Researcher: The target is a MarR family transcriptional regulator from Streptosporangium: MNEEYSVRAWREVLAKHATTACALERELSDRHRLGMSEFEVLERMVEGGRGKYRVQEIADAVHLSQSACSRLIARLEKAGLVTRRICEDDRRGIFVGVTEDGRERHATALPTHRAVIGEIFGSPDGEGDREGPSGSGKAREYDGHDTDACSRLPAPTALRASS

The starting minibinder is: SKEEIEKRIKQLEEYLKALEALIEVFKKEIEATEEAIEEAEDEEEKAELKKRRRKYEFERRHGFLLRDYLEKELEENKKKLQ

Predicted complex (target, then binder):
């Protein structure tokens, strides 16, 4: 409890967090055939500026288990957005690099990603700035990722604790 | 204007503090769900708990991503005052 914030800011962030997750999954899937976690992996690889990454590095950066991250990477490879290379090194050196198609997909999706976040967090009085998508775009099936972004969770236990 | 930028900086700082609290709430929910999974004897109950844990893991992870974005915006606004 060393952090100071108002009840209003907390309520806003709680709502914006939920709204952003659902909107991102919907918009990225509908416009770019890309899940939120897929975008996440591509962005971290593009932003890192390195030509290749170990699966473990990617998993850590996107907060997935190594197995979930491996399944996500396998789907990205099947889509042609990343490649896996087996290094001759004895250290079981499987490396992942973004392809030219993966770089293009990230660059094309980036404005959509930023527009969603900007609309939700960018204007405090923008009632008309946030048009909730009314479409029911379907998320692409993931090997290691669910479409949890738009499912509602029960309130966390700490919030459900009564007075 | 300088006043608008300073107002936005203050707002972003409040958002980031609230977001850290939210991330911690999800972390605690994950930990509680993991304990329940280890104690569950029924496979159907265990499967339900694993779905719940995965949802909380998603929410916590999304919190980190938003934090990264908001921190970048905060830094950009601070540079505008320089």
């Amino acid at each position: 409890m060393n952090e100071e914030y108002s009840v209003r800011a907390w309520r806003e962030v709680l709502a914006k967090h939920a709204t952003t997750a659902c909107a991102l999954e919907r918009e990225l899937s509908d416009r770019h055939r890309l899940g939120m976690s897929e975008f996440e992996v591509l962005e971290r690889m593009v932003e890192g500026g390195r030509g290749k990454y170990r699966v473990q590095e990617i998993a850590d950066a996107v907060h997935l288990s190594q197995s979930a991250c491996s399944r996500l990477i396998a789907r990205l490879e099947k889509a042609g957005l990343v490649t896996r290379r087996i290094c001759e090194d004895d250290r079981r050196g499987i490396f992942v690099g973004v392809t030219e198609d993966g770089r293009e997909r990230h660059a094309t999706a980036l404005p959509t990603h930023r527009a969603v976040i900007g609309e939700i967090f960018g204007s405090p009085d923008g009632e008309g700035d946030r048009e909730g998508p009314s479409g029911s775009g379907k998320a692409r099936e993931y090997d290691g990722h669910d479409t949890d972004a738009c499912s509602r969770l029960p309130a966390p236990t700490a919030l459900r604790a009564s007075s | 204007s300088k006043e608008e930028i300073e107002k936005r900086i203050k707002q972003l700082e409040e958002y980031l503090k609230a977001l850290e609290a939210l991330i911690e709430v999800f972390k605690k929910e994950i930990e509680a769900t993991e304990e329940a999974i280890e104690e569950a004897e029924d496979e159907e109950e265990k499967a339900e708990l694993k779905k719940r844990r995965r949802k909380y893991e998603f929410e916590r992870r999304h919190g980190f991503l938003l934090r990264d974005y908001l921190e970048k915006e905060l830094e950009e606004n601070k540079k505008k005052l320089q």

Modeller: Every structure and change in binding discussed here is predicted, not measured.

Researcher: Explain whether A18F+K55W gains or loses affinity against the starting design, our baseline.

Modeller: It loses a great deal of predicted affinity. In helix 1, binder A18 lies against target Y5 and V13, while phenylalanine meets target A9, W10 and V13. In helix 2, position 55 trades target L153 for P154. The binder shifts, perhaps to accommodate the added bulk.

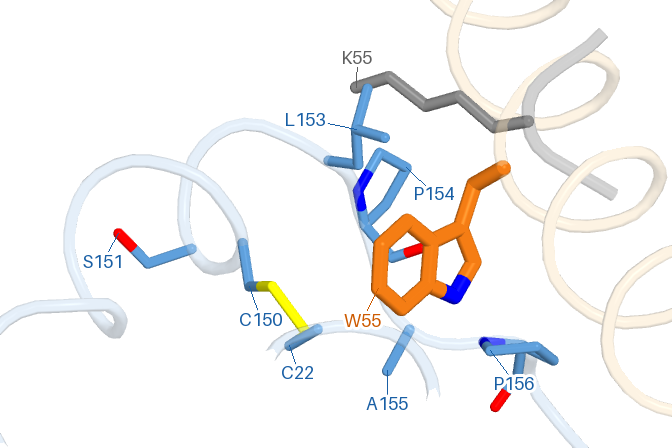
K55W near target L153 and P154, with the old side chain gray, the new one orange and target residues blue. Each close-up shows one of several predicted models, with close polar atoms joined by dashes; the text counts only contacts that most of the models share.

Researcher: Which direction does affinity move with Y15R?

Modeller: Sharply downward, in the prediction. Binder Y15, in helix 1, hydrogen-bonds to target E12 and rests on V13 and F121. With arginine, the binder cannot be placed reliably. Possibly this partly hydrophobic patch needs an aromatic ring more than a complementary charge.

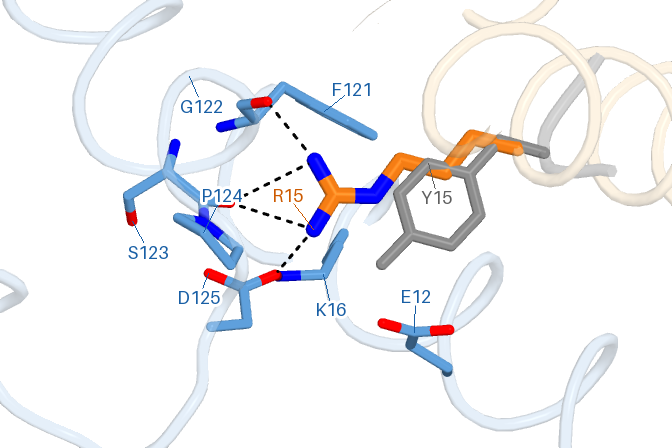
Y15R beside target E12, K16 and F121.

Researcher: Is A21F+F26Q a stronger binder?

Modeller: No, it is predicted to be much weaker. Along helix 1, position 21 moves from target Y5 to W10. Binder F26 covers target H17 and P156, whereas the polar glutamine only grazes H17. Either substitution could be responsible.

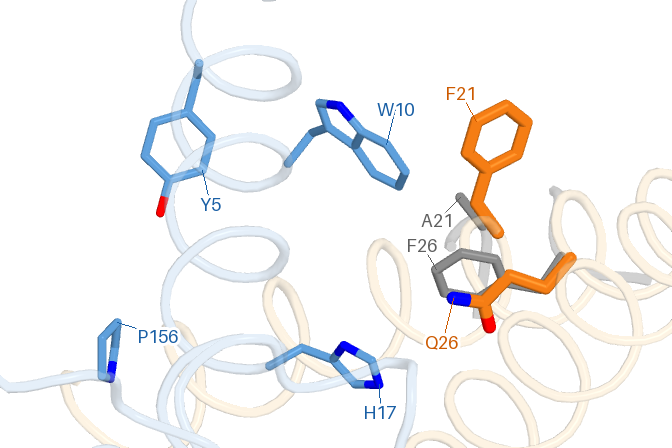
A21F+F26Q with target Y5, W10, H17 and P156.

Researcher: Report the expected binding outcome of L22S+F58V.

Modeller: Likely severely impaired. Binder L22 in helix 1 nestles against target L14 and H17, which serine hardly reaches. Binder F58 in helix 2 contacts target A21, M36 and A149, while valine finds no lasting partner. Shrinking both side chains probably removes useful packing.

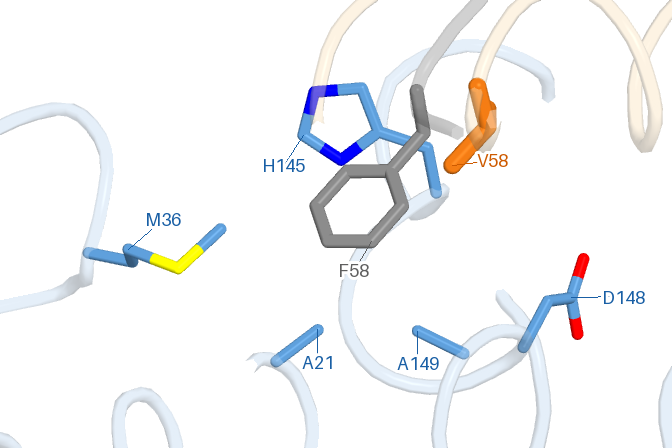
F58V near target A21, M36 and A149.

Researcher: Would A18G+L66F be a stronger or weaker candidate?

Modeller: Far weaker, the prediction suggests. Binder A18 touches target Y5 and V13, and binder L66 in helix 2 touches target H17, T20 and F121. The variant has no dependable bound arrangement, so contacts cannot explain the loss.

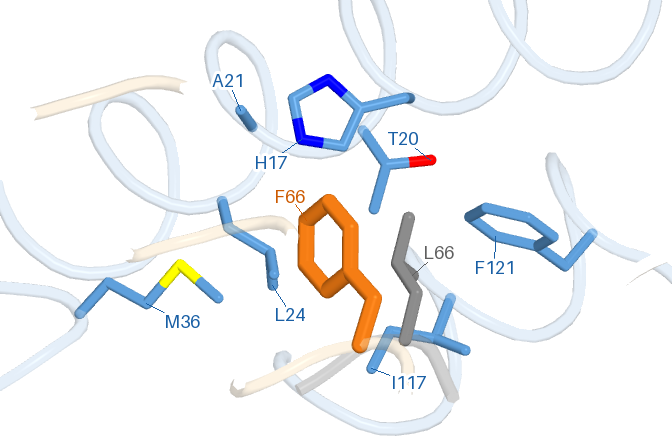
L66F among target H17, T20 and F121.

Researcher: Does F64Y+L66M gain or lose affinity?

Modeller: It loses predicted affinity. Either ring at helix 2 position 64 leans on target H63. Methionine keeps target T20 and F121 but exchanges H17 for I117, and binder K17, A18 and A21 lose target Y5. The two substitutions' effects cannot be separated.

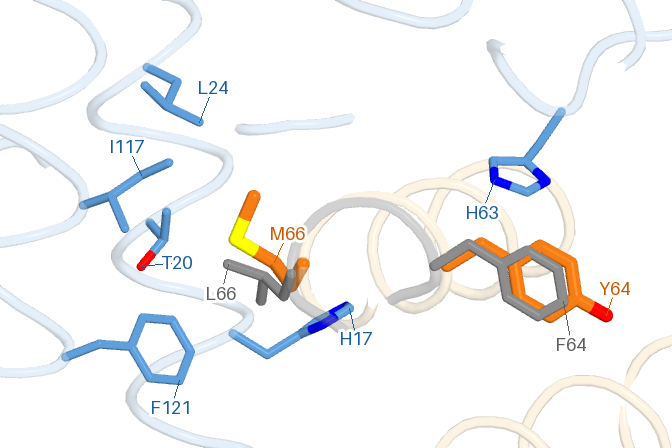
F64Y+L66M with target H17, H63, I117 and F121.

Researcher: Which way does affinity move with R54Y+H62M?

Modeller: Steeply downward, as modelled. In helix 2, binder R54 only skims target G144 to D146, while tyrosine settles on target Y142. Methionine retains histidine's packing against target H17, T20, A21 and M36, without its hydrogen bonds to the target backbone. Helix 1 also loses contacts with target Y5, leaving the cause unclear.

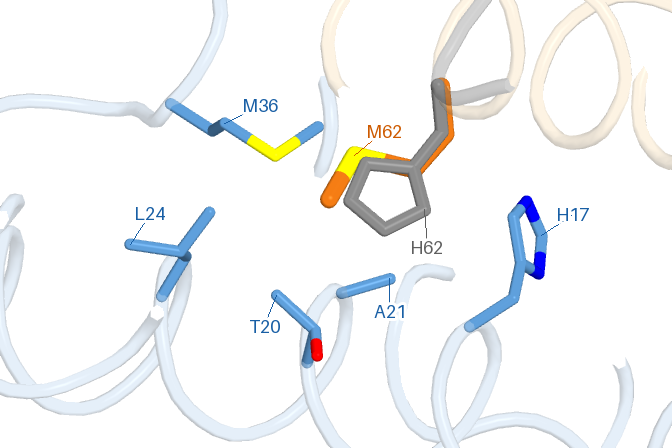
H62M beside target H17, T20, A21 and M36.

Researcher: Is F58V+D68A a stronger binder?

Modeller: No, its computed binding is much weaker. Valine again gives up target A21, M36 and A149, and alanine removes the salt bridge between helix 2 and target R44. Valine may be too short here, although neither variant containing it isolates its effect.

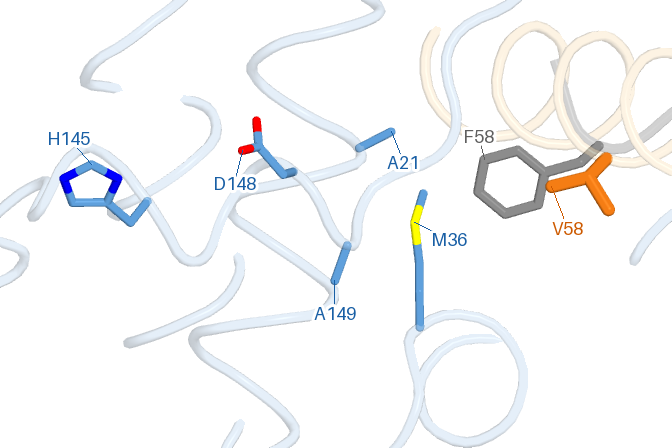
F58V with target A21, M36 and A149.

Researcher: What is the expected outcome of Q11I+E29W?

Modeller: Binding is likely greatly impaired. In helix 1, Q11 has no consistent target contact, while E29 rests on target P156 and T157 and hydrogen-bonds to T157 and A158. Tryptophan might disrupt that polar arrangement, but the variant's placement is too uncertain to tell.

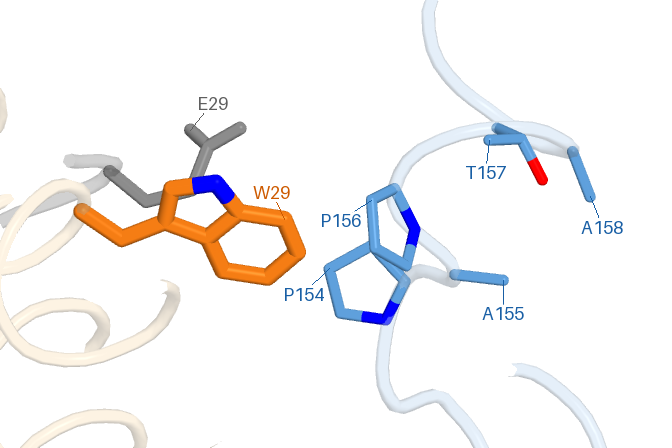
E29W near target P156, T157 and A158.

Researcher: Would F64Y+L66F be a stronger or weaker candidate?

Modeller: Much weaker, by prediction. Position 64 keeps target H63. Phenylalanine at 66 adds target A21, L24 and M36 to leucine's partners, but binder Y15 loses target F121, and binder K17 and A18 lose target Y5. Extra local packing may come at the expense of helix 1.

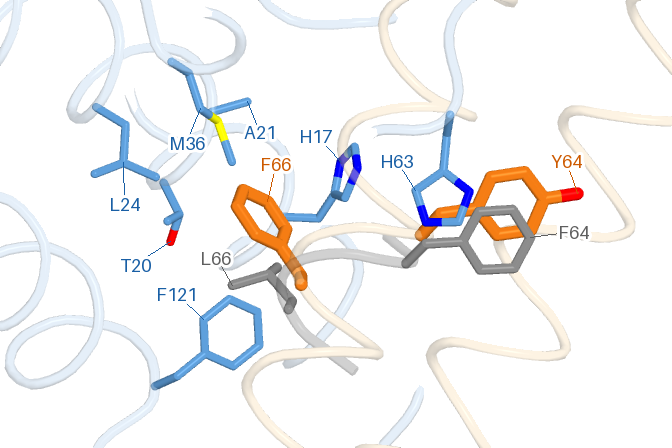
F64Y+L66F among target L24, M36, H63 and F121.

Researcher: Explain whether Y15W+H62L gains or loses affinity.

Modeller: It gains predicted affinity, and both substitutions enter the baseline. Tryptophan preserves the hydrogen bond to target E12 and the packing against V13 and F121, while adding A9 and K16. Its larger ring plausibly suits a hydrophobic patch with a polar edge. Leucine at 62 keeps target H17 and A21 but loses T20, M36 and histidine's hydrogen bonds, so those bonds appear dispensable. Neither substitution earns the credit alone.

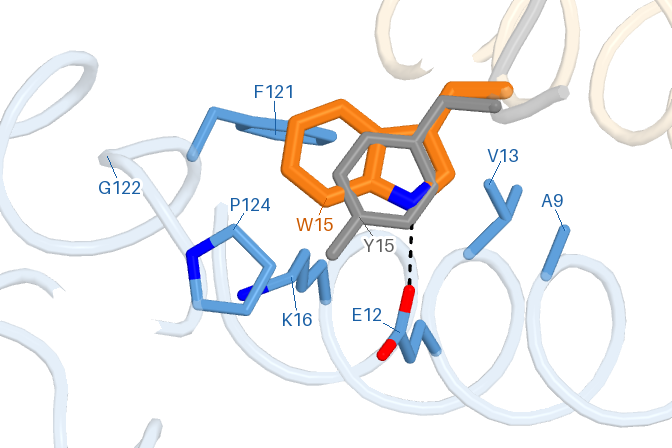
Y15W with target A9, E12, V13, K16 and F121.

Researcher: From that baseline, which direction does affinity move with E29Y+E59W?

Modeller: Downward, in the prediction. Binder E29 now only brushes target T157, and tyrosine meets target P154 instead. Tryptophan at helix 2 position 59 keeps target H17 and adds L153, but binder K55 and Y56 lose that same leucine. It may simply displace its neighbours.

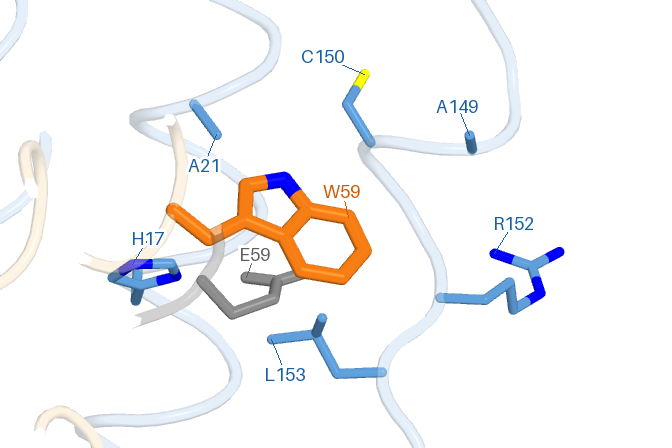
E59W beside target H17 and L153.

Researcher: Is Y69T a stronger binder?

Modeller: No, it is predicted to bind about as well, and the baseline keeps tyrosine. There, binder Y69 in helix 2 hydrogen-bonds to target E40 and H113, whereas threonine scarcely reaches target I117. Those bonds apparently bring little net benefit.

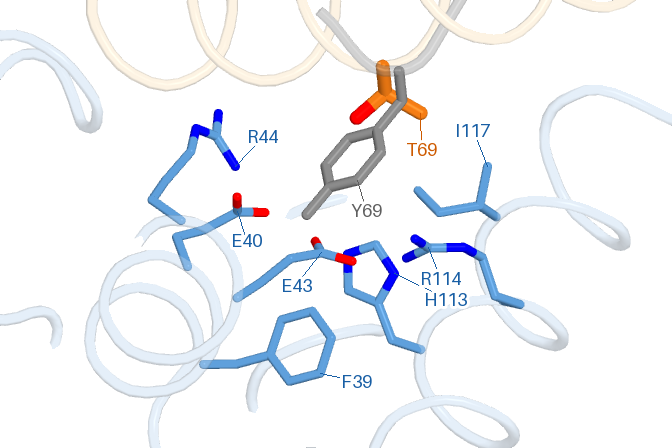
Y69T near target E40, H113 and I117.

Researcher: Report the expected outcome of F64T.

Modeller: Binding is likely impaired. Binder F64 lies against target H63, while threonine makes no persistent contact. Since this substitution stands alone, it suggests that the ring's reach is useful.

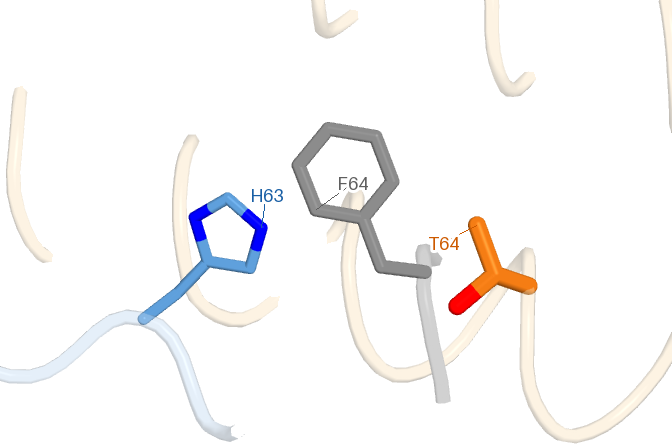
F64T beside target H63.

Researcher: Would E41S+L65T be a stronger or weaker candidate?

Modeller: Stronger, the prediction suggests, and both join the baseline. Loop position 41 has no regular target partner before or after. In helix 2, L65 presses on target E40 and H63, while threonine sits lightly by target E40, H113 and I117. Binder F58, R61 and L62 gain target E25, M36 and T20, respectively. A smaller, polar residue beside the target's glutamate may let the helix settle, though E41S could contribute.

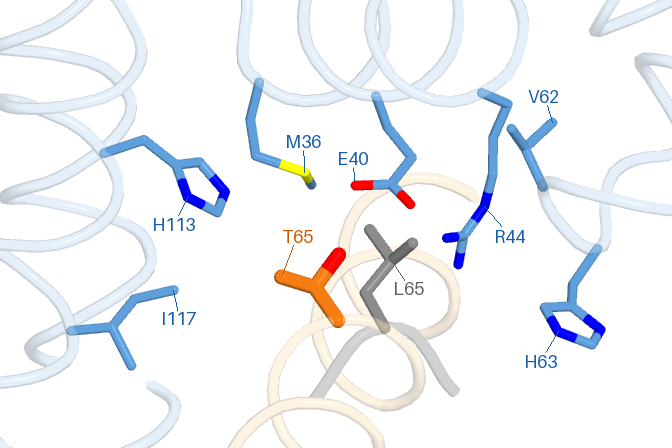
L65T with target E40, H63, H113 and I117.

Researcher: Does Y69P gain or lose affinity?

Modeller: It loses heavily in predicted affinity. Binder Y69 now rests on target I117 and G118. Proline holds neither, and binder R8 loses its hydrogen bond to the backbone of target F121. Because threonine is tolerated here, distortion of helix 2 by proline is a likelier cause than the missing ring.

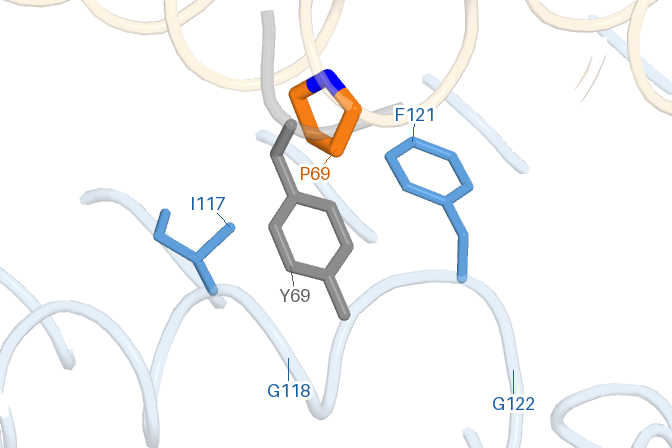
Y69P near target I117, G118 and F121.

Researcher: Which way does affinity move with F58H?

Modeller: Upward, as computed, so histidine is kept. Phenylalanine contacts target A21, E25 and M36, whereas histidine hydrogen-bonds to target S37 and lies against L64 and L72. Binder E57 gains a hydrogen bond to target S65, while binder K55 and Y56 release target L153. A polar ring seems to suit this neighbouring patch of hydroxyl and hydrophobic groups.

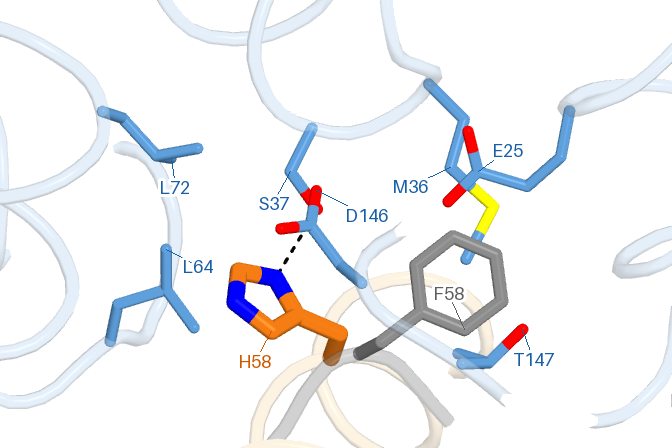
F58H among target M36, S37, L64 and L72.

Researcher: Which design is best overall?

Modeller: The one carrying Y15W+E41S+F58H+H62L+L65T has a confidently modelled interface and is predicted to bind far better than the start: SKEEIEKRIKQLEEWLKALEALIEVFKKEIEATEEAIEEASDEEEKAELKKRRRKYEHERRLGFTLRDYLEKELEENKKKLQ

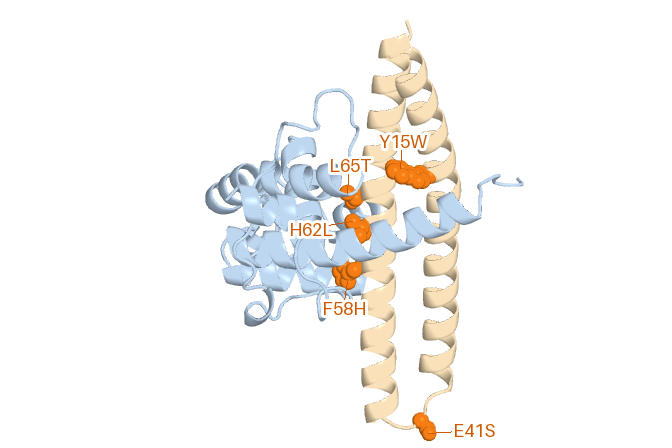
The whole final complex, with the target pale blue, the binder pale orange and side chains that differ from the start as orange spheres.

Researcher: What does this target want from a binder?

Modeller: On helix 1, the predictions favor a large aromatic at 15 that covers target V13 and F121 while donating a hydrogen bond to E12. They favor keeping alanines at 18 and 21 against target Y5, and hydrophobic residues at 22 and 26 against target H17.

On helix 2, they favor histidine at 58 by target S37, a ring at 64 on target H63, and leucines at 62 and 66 around target H17. The best design also has a small polar residue at 65 bonding to target E40 and an acid at 68 pairing with target R44. The evidence for 18, 21, 22, 26, 62, 65, 66 and 68 comes only from paired substitutions, so it is less certain.

The predictions argue against arginine at 15, threonine at 64 and proline at 69, and more tentatively against valine at 58 or phenylalanine at 18, 21 and 66. They favor side chains that fit their own patch while leaving both helices seated.